# Mutating a helical minibinder against a TolC family protein

The binder covers a patch on a bacterial TolC family protein formed by two helical stretches and a loop near the end of the chain. Hydrophobic side chains fill the middle, with arginines and a glutamate around them. The binder has 63 residues and meets this surface with two helices.

Target sequence: MQEGAFQDSLMRNNQKIRRDRAIAIVESAYMNYKRSVEDLELEIKQVKRDRENMLDLSPHHAQDLMVATDFDAASFVKKDIQLGIKIRELEIKYDVAKRRFDFLFVRKGN

Starting binder: MSPAELERLEERYGDLAIRAIELARELAAASDPEEKARLRRQFVDVTQRLFDTRDRIRRARAQ

Computed backbone of the complex, before any changes:
Amino acid sequence: MQEGAFQDSLMRNNQKIRRDRAIAIVESAYMNYKRSVEDLELEIKQVKRDRENMLDLSPHHAQDLMVATDFDAASFVKKDIQLGIKIRELEIKYDVAKRRFDFLFVRKGN
Amino acid sequence: MSPAELERLEERYGDLAIRAIELARELAAASDPEEKARLRRQFVDVTQRLFDTRDRIRRARAQ
């Protein structure tokens, strides 16, 4: 008598479970890709700030270091080059991550 | 928004998520570059609709 209504209820519950699982999977994947791009963007900004701060000769910092005869130009140039290389490496990683995110989640060429 | 309209949006959201997973599996299995490009376009279309639907649901629930 009630078998058809019971089977319909089971089908709805099963479909709801399938939908909920799918939502969780897709939302997690999207956030992981998005977070990867955002984390690289923030890291690039941080390394750029670090490089700028190394070059900063504020009055307080300059006062501590402005015995001009003690400046180690070779160490300074090495650190500047190292930070520049790190920025370039991060920018390449960012470009890959951004292209991957756009490939999967952003429509292009409209 | 009516409760019935919200329920239909939630079902649509879930159905789009299922479709996205199916397309992702097909994309991973495909080897032909033209088939990959077609599947990628379908995947992007589905994910755009998915997140638009999620945004509509979130706005409706916040009201």

All structures and binding changes here are computed predictions, not observations. Each mutant is made from the running best and compared with it, and mutations are always in the binder.

## Asp15→Met/Arg54→Val

Asp15, on the first helix, forms a salt bridge with target Arg19. Arg54, on the second, grazes target Glu27 and Tyr30. Predicted affinity is far lower, and the mutant has no reliable placement. Removing two charges that complement the target probably contributes.

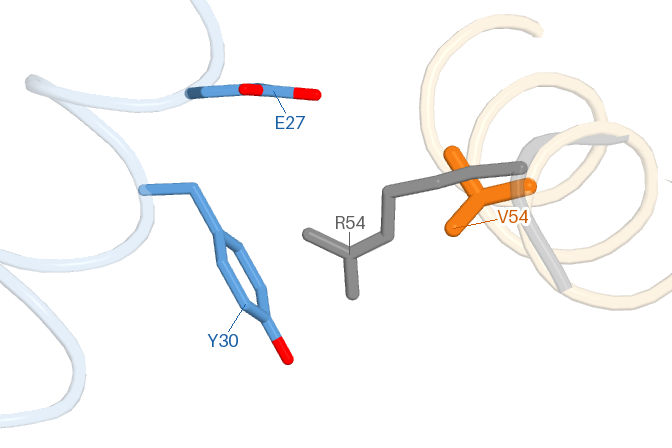
Arg54→Val overlaid on the earlier pose near Glu27 and Tyr30, with the old side chain gray, the new one orange and target residues blue. Dashes in these pictures mark polar contacts in a single prediction; the description keeps to bonds found in a majority of the models.

## Tyr13→Trp/Arg54→Lys

Tyr13 rests on target Ile23 and Glu27 and hydrogen-bonds to the latter, which Arg54 only brushes. The modelled interaction gets stronger, making this the running best. Trp13 keeps the Ile23 contact, while Lys54 lies against Glu27 and forms a salt bridge. That pairing may outweigh the loss of two hydrogen bonds, from Tyr13 and from binder Thr47 to the backbone of target Leu104.

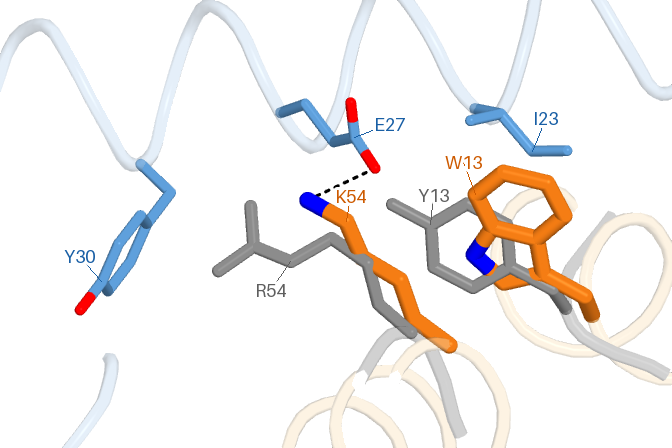
Tyr13→Trp/Arg54→Lys with target Ile23, Glu27 and Tyr30.

## Phe43→Met/Leu50→Lys

On the second helix, Phe43 sits against target Leu104 and Phe105, and Leu50 just reaches target Val26. The result is a large predicted loss, with no dependable pose. Losing a ring and placing a charge beside a hydrophobic residue are both plausible causes.

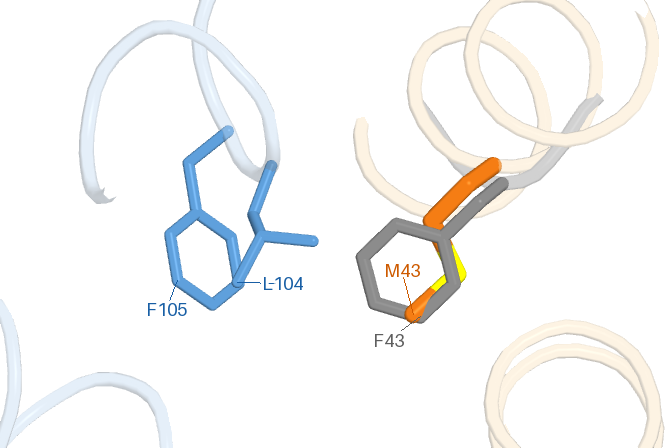
Phe43→Met overlaid on the earlier pose beside target Leu104 and Phe105.

## Gly14→Arg/Leu50→Gln

Gly14 lies close to target Arg19, Ala22 and Ile23, and Leu50 to Val26, all with little contact. This pair is predicted to be very harmful, and the complex is uncertain. Arginine may be too bulky and too positive so near Arg19, while glutamine offers Val26 little.

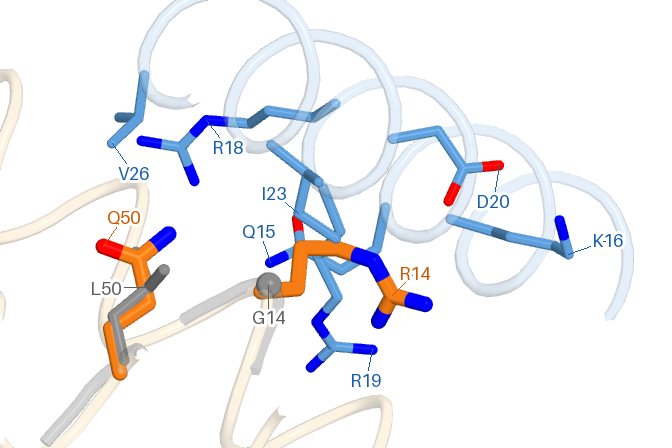
Gly14→Arg/Leu50→Gln overlaid on the earlier pose, with target residues including Arg19, Ile23 and Val26.

## Phe43→Asp/Phe51→Lys

Phe43 contacts target Leu104 and Phe105, and Phe51 leans on target Tyr30. The modelled interaction gets much weaker, leaving no credible binding mode. Burying charges against these side chains would likely cost favorable contacts with water.

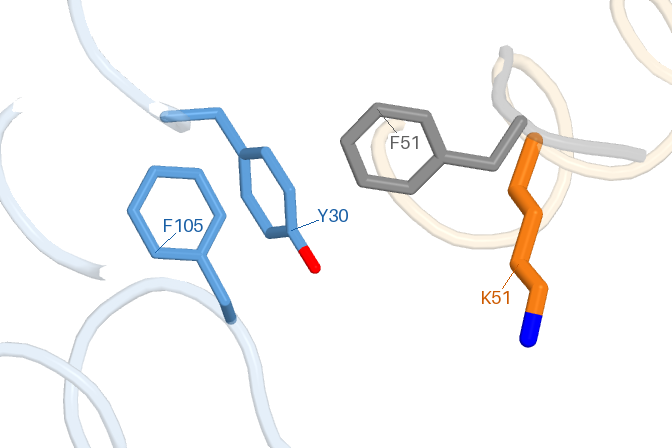
Phe51→Lys overlaid on the earlier pose near target Tyr30 and Phe105.

## Ile18→Asn/Asp45→Tyr

Ile18 lies across target Arg18, Arg19 and Ala22, while Asp45 pairs with Arg107 in the target's loop. Predicted affinity is much lower, and no trustworthy pose emerges. The mutant gives up a nonpolar contact and a salt bridge together, so either could be responsible.

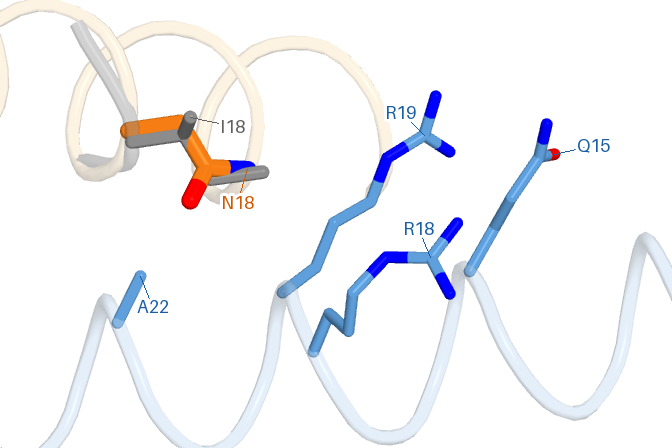
Ile18→Asn with target Gln15, Arg18, Arg19 and Ala22.

## Phe43→His/Leu50→Phe

Phe43 rests on target Leu104 and Phe105, whereas Leu50 hardly meets Val26. A predicted gain follows, and the mutant becomes the running best. His43 keeps both contacts and adds a hydrogen bond to the Leu104 backbone. Phe50 spreads over target Ile23, Val26 and Glu27, apparently filling space that leucine leaves open.

Binder Leu27, Arg40 and Val44 also gain contacts with target Phe103, Lys108 and Phe105, respectively, though binder Gln48 loses its bond to the Phe105 backbone. The benefit cannot be assigned to either mutation alone.

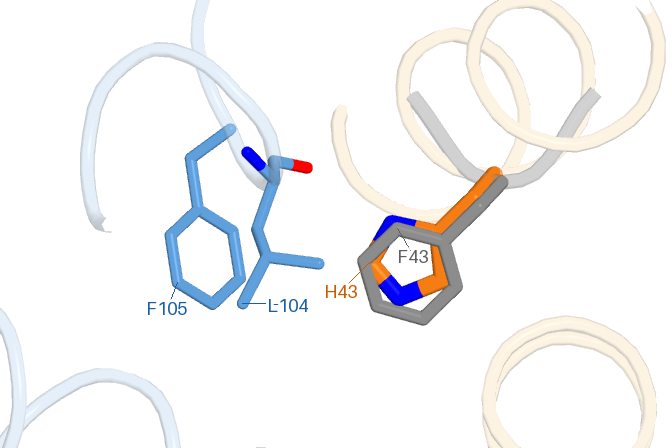
Phe43→His with target Leu104 and Phe105.

## Asp15→Leu/Arg40→Leu

Asp15 pairs with target Arg19. Arg40, on the second helix, hydrogen-bonds to the backbone of target Asp102, Phe103 and Val106 and touches Phe103 and Lys108. The combination is predicted to be severely harmful. The leucines still touch Arg19 and Phe103 but cannot make the polar bonds, the likely cause. Binder Val44 also loses its contacts, and a new salt bridge from binder Asp52 to target Arg107 does not compensate.

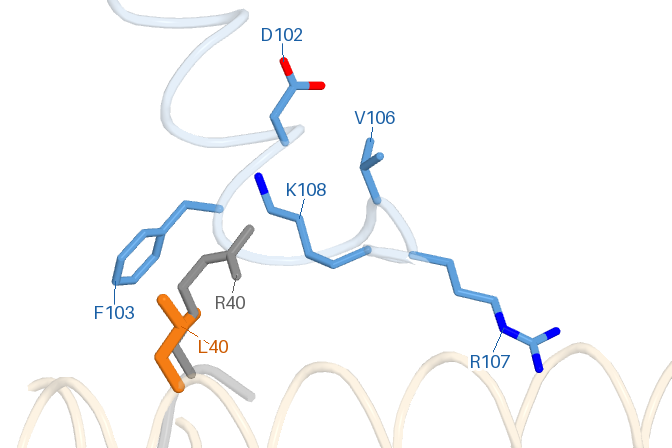
Arg40→Leu with target Asp102, Phe103, Val106, Arg107 and Lys108.

## Lys36→Arg/Thr47→Phe

Both lie on the second helix, where Lys36 has no persistent partner and Thr47 touches target Phe105. Predicted affinity is about the same, so the running best stays. Arg36 skims target Phe103, and Phe47 reaches Val26 and Tyr30 as well as Phe105. The contacts do not explain why this brings no gain.

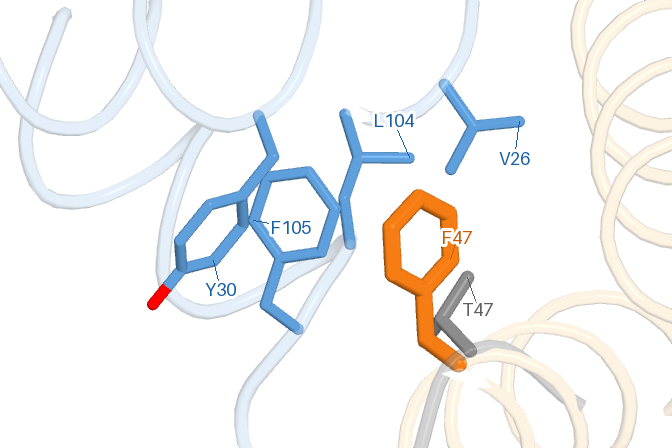
Thr47→Phe with target Val26, Tyr30, Leu104 and Phe105.

## Thr47→Phe/Arg49→Gln

Thr47 again starts against target Phe105, and Arg49 has no lasting target contact. The pair is predicted to be harmless, without benefit, and is not kept. Phe47 makes the same three contacts, Gln49 makes none, and binder Gln48 loses a hydrogen bond to target Arg107. Position 47 seems to have room for a ring without needing one.

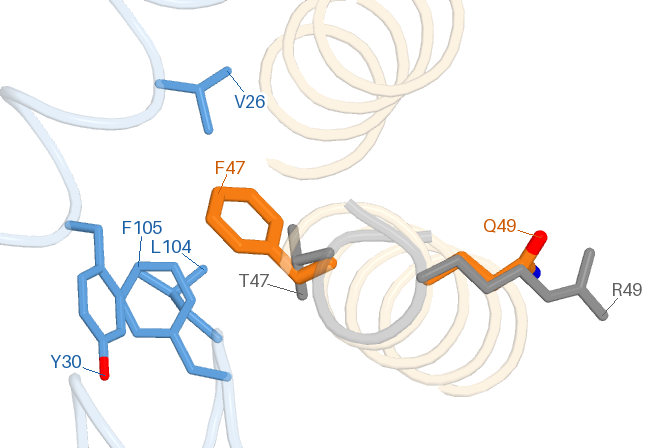
Thr47→Phe/Arg49→Gln with target Val26, Tyr30, Leu104 and Phe105.

## Arg40→Lys/Lys54→Arg

Arg40 bonds to three target backbone sites, and Lys54 lies along target Glu27 in a salt bridge. Although both charges are preserved, the modelled interaction gets weaker. Lys40 retains only the Phe103 contact, and Arg54 keeps the bridge but not the close packing. Position 40 probably needs arginine's branched tip, which can donate hydrogen bonds over a wider span than lysine's amine.

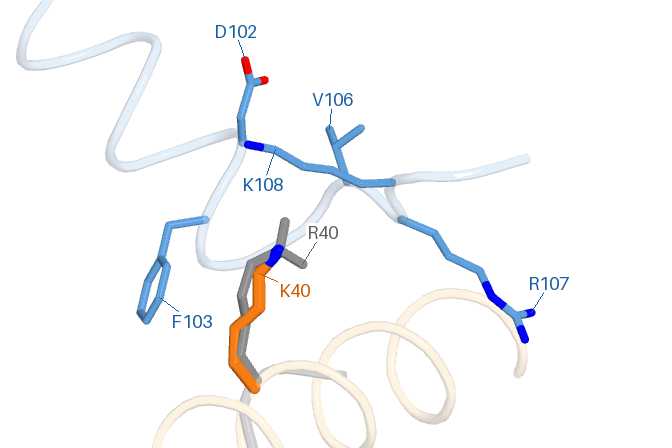
Arg40→Lys with target Asp102, Phe103, Val106, Arg107 and Lys108.

## Ala20→Val/Arg40→Asp

Ala20, on the first helix, lightly touches target Val26, while Arg40 holds the target backbone at the start of the loop. The outcome is a predicted loss. Val20 settles on Val26 and Asp40 finds a salt bridge with target Arg100. However, the backbone bonds vanish, as do those from binder Asp45 and Gln48 to target Arg107, which suggests a loosened hold on the loop.

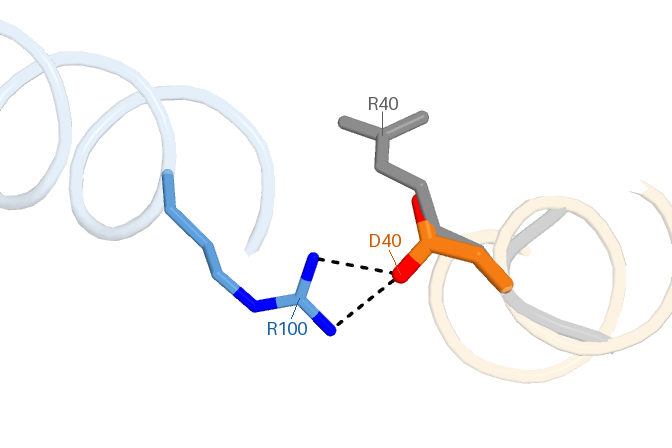
Arg40→Asp near target Arg100, with the old binder overlaid on the new pose.

## Glu11→Arg/Ile18→Ala

On the first helix, Glu11 forms a salt bridge with target Arg19, and Ile18 contacts target Arg18 and Arg19. The modelled interaction is essentially unchanged, and the running best stands. Arg11 still lies against Arg19, Ala18 only grazes target Ala22, and binder Gln48 gains packing with target Arg107. Neither original side chain appears essential, perhaps because Asp15 remains to pair with Arg19.

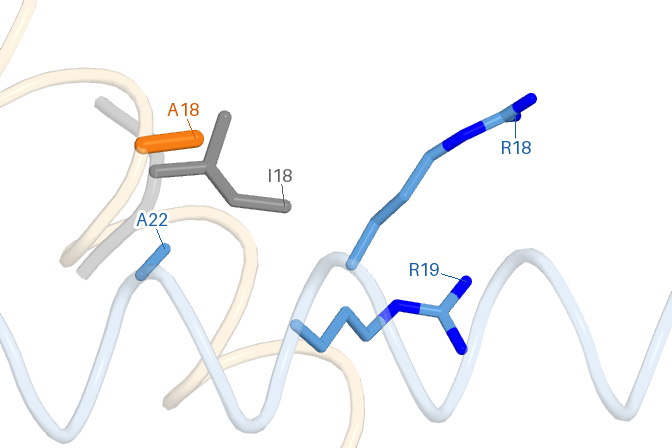
Ile18→Ala with target Arg18, Arg19 and Ala22.

## Asp15→Ala/Ala17→Val

Asp15 bridges to target Arg19, and Ala17 nestles against target Ala22 and Ile23. A large predicted loss results. The binder adopts a different pose, with Val17 on target Ala73, Ala74 and Val77 and Ala15 lacking a steady partner. The missing bridge, crowding at position 17, or both may disfavor the original site.

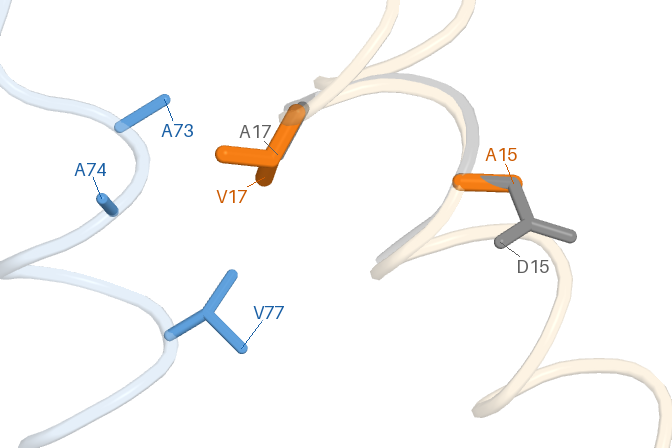
Asp15→Ala/Ala17→Val with target Ala73, Ala74 and Val77, the old binder overlaid on the new pose.

## Glu11→Gln/Ala17→Lys

Glu11 pairs with target Arg19, and Ala17 fits against Ala22 and Ile23. Predicted affinity is far lower, with no convincing placement. Since an earlier mutant tolerates losing Glu11, the likelier cause is a long, charged lysine in a snug nonpolar spot.

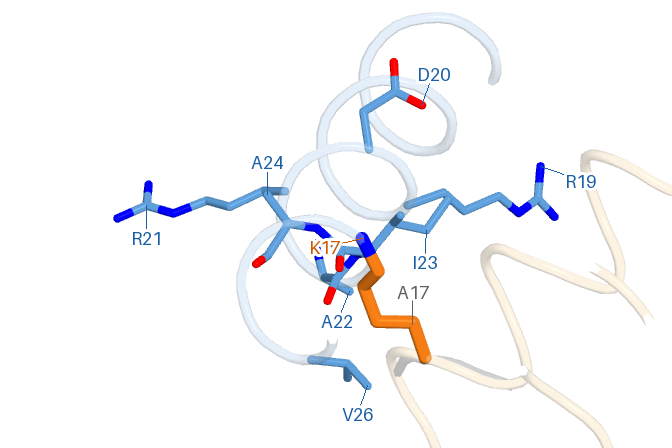
Ala17→Lys overlaid on the earlier pose, with target residues including Arg19, Ala22, Ile23 and Val26.

## Ile18→Ser/Leu27→Trp

Ile18 touches target Arg18 and Arg19, and Leu27, also on the first helix, meets target Phe103. These mutations are predicted to be harmful. Ser18 just brushes target Ala22, Trp27 stays on Phe103, and binder Arg40 loses contact with target Lys108. Alanine is tolerated at 18, so serine's polarity or tryptophan's bulk is a likelier cause than the smaller side chain.

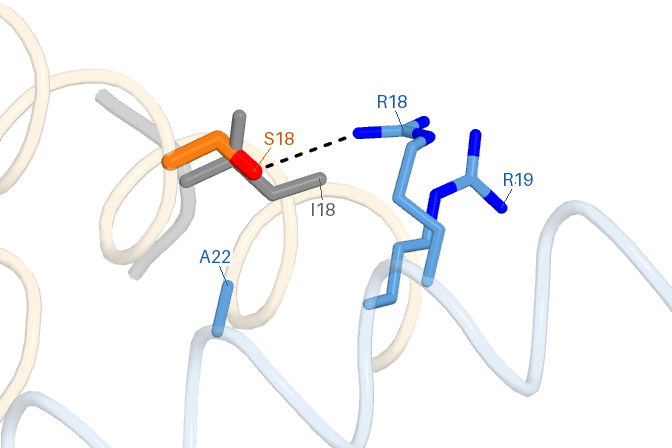
Ile18→Ser with target Arg18, Arg19 and Ala22.

## Ile21→Met/Phe51→Ser

Ile21, on the first helix, covers target Ala22, Ile25 and Val26, and Phe51 rests on target Tyr30. Predicted affinity hardly moves, and the mutant is not adopted. Met21 keeps Ala22 and Ile25, while Ser51 has no stable contact. The ring at 51 appears dispensable here, so the earlier Phe43→Asp/Phe51→Lys loss may owe more to its added charges or to position 43.

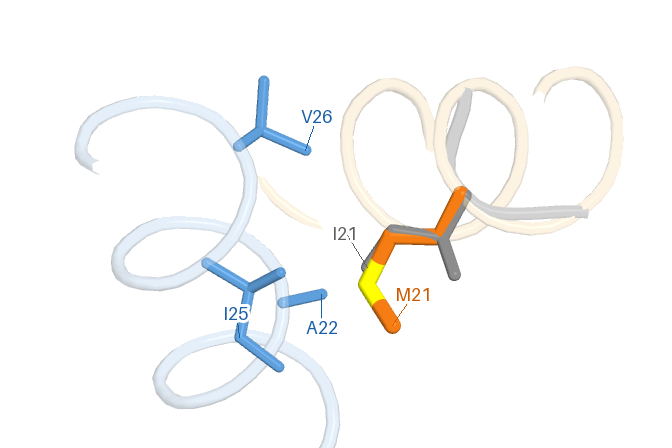
Ile21→Met with target Ala22, Ile25 and Val26.

## What this target wants

The best design carries Tyr13→Trp/Phe43→His/Leu50→Phe/Arg54→Lys. Its predicted affinity is far higher than the starting binder's, and its interface is modelled with confidence.

Final binder: MSPAELERLEERWGDLAIRAIELARELAAASDPEEKARLRRQHVDVTQRFFDTKDRIRRARAQ

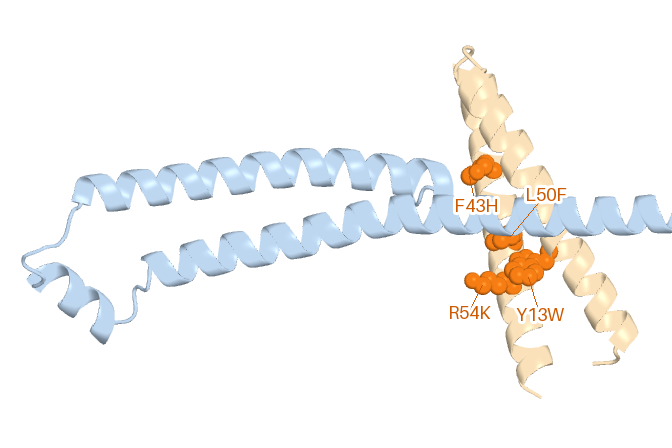
The final complex, with the target pale blue, the binder pale orange and the mutated side chains as orange spheres.

The predictions favor a nonpolar center on target Ala22, Ile23 and Val26, covered by a small Ala17, a hydrophobic residue at 21, and the rings of Trp13 and Phe50. At the target's other helix and loop, they favor Arg40 for its backbone hydrogen bonds and His43 for combining ring contact with another such bond. Complementary charges border the patch, with binder Asp15, Asp45 and Lys54 facing target Arg19, Arg107 and Glu27. Binder positions 11, 18, 47 and 51 accept some substitutions, and extra contacts alone do not assure a predicted gain.

The predictions argue against replacing Asp15 or Arg40, enlarging Gly14 or Ala17, putting methionine or aspartate at 43, or putting lysine or glutamine at 50. Because every mutant is a pair, these preferences are inferences, best supported at positions 15 and 40, where three different replacements each accompany a predicted loss.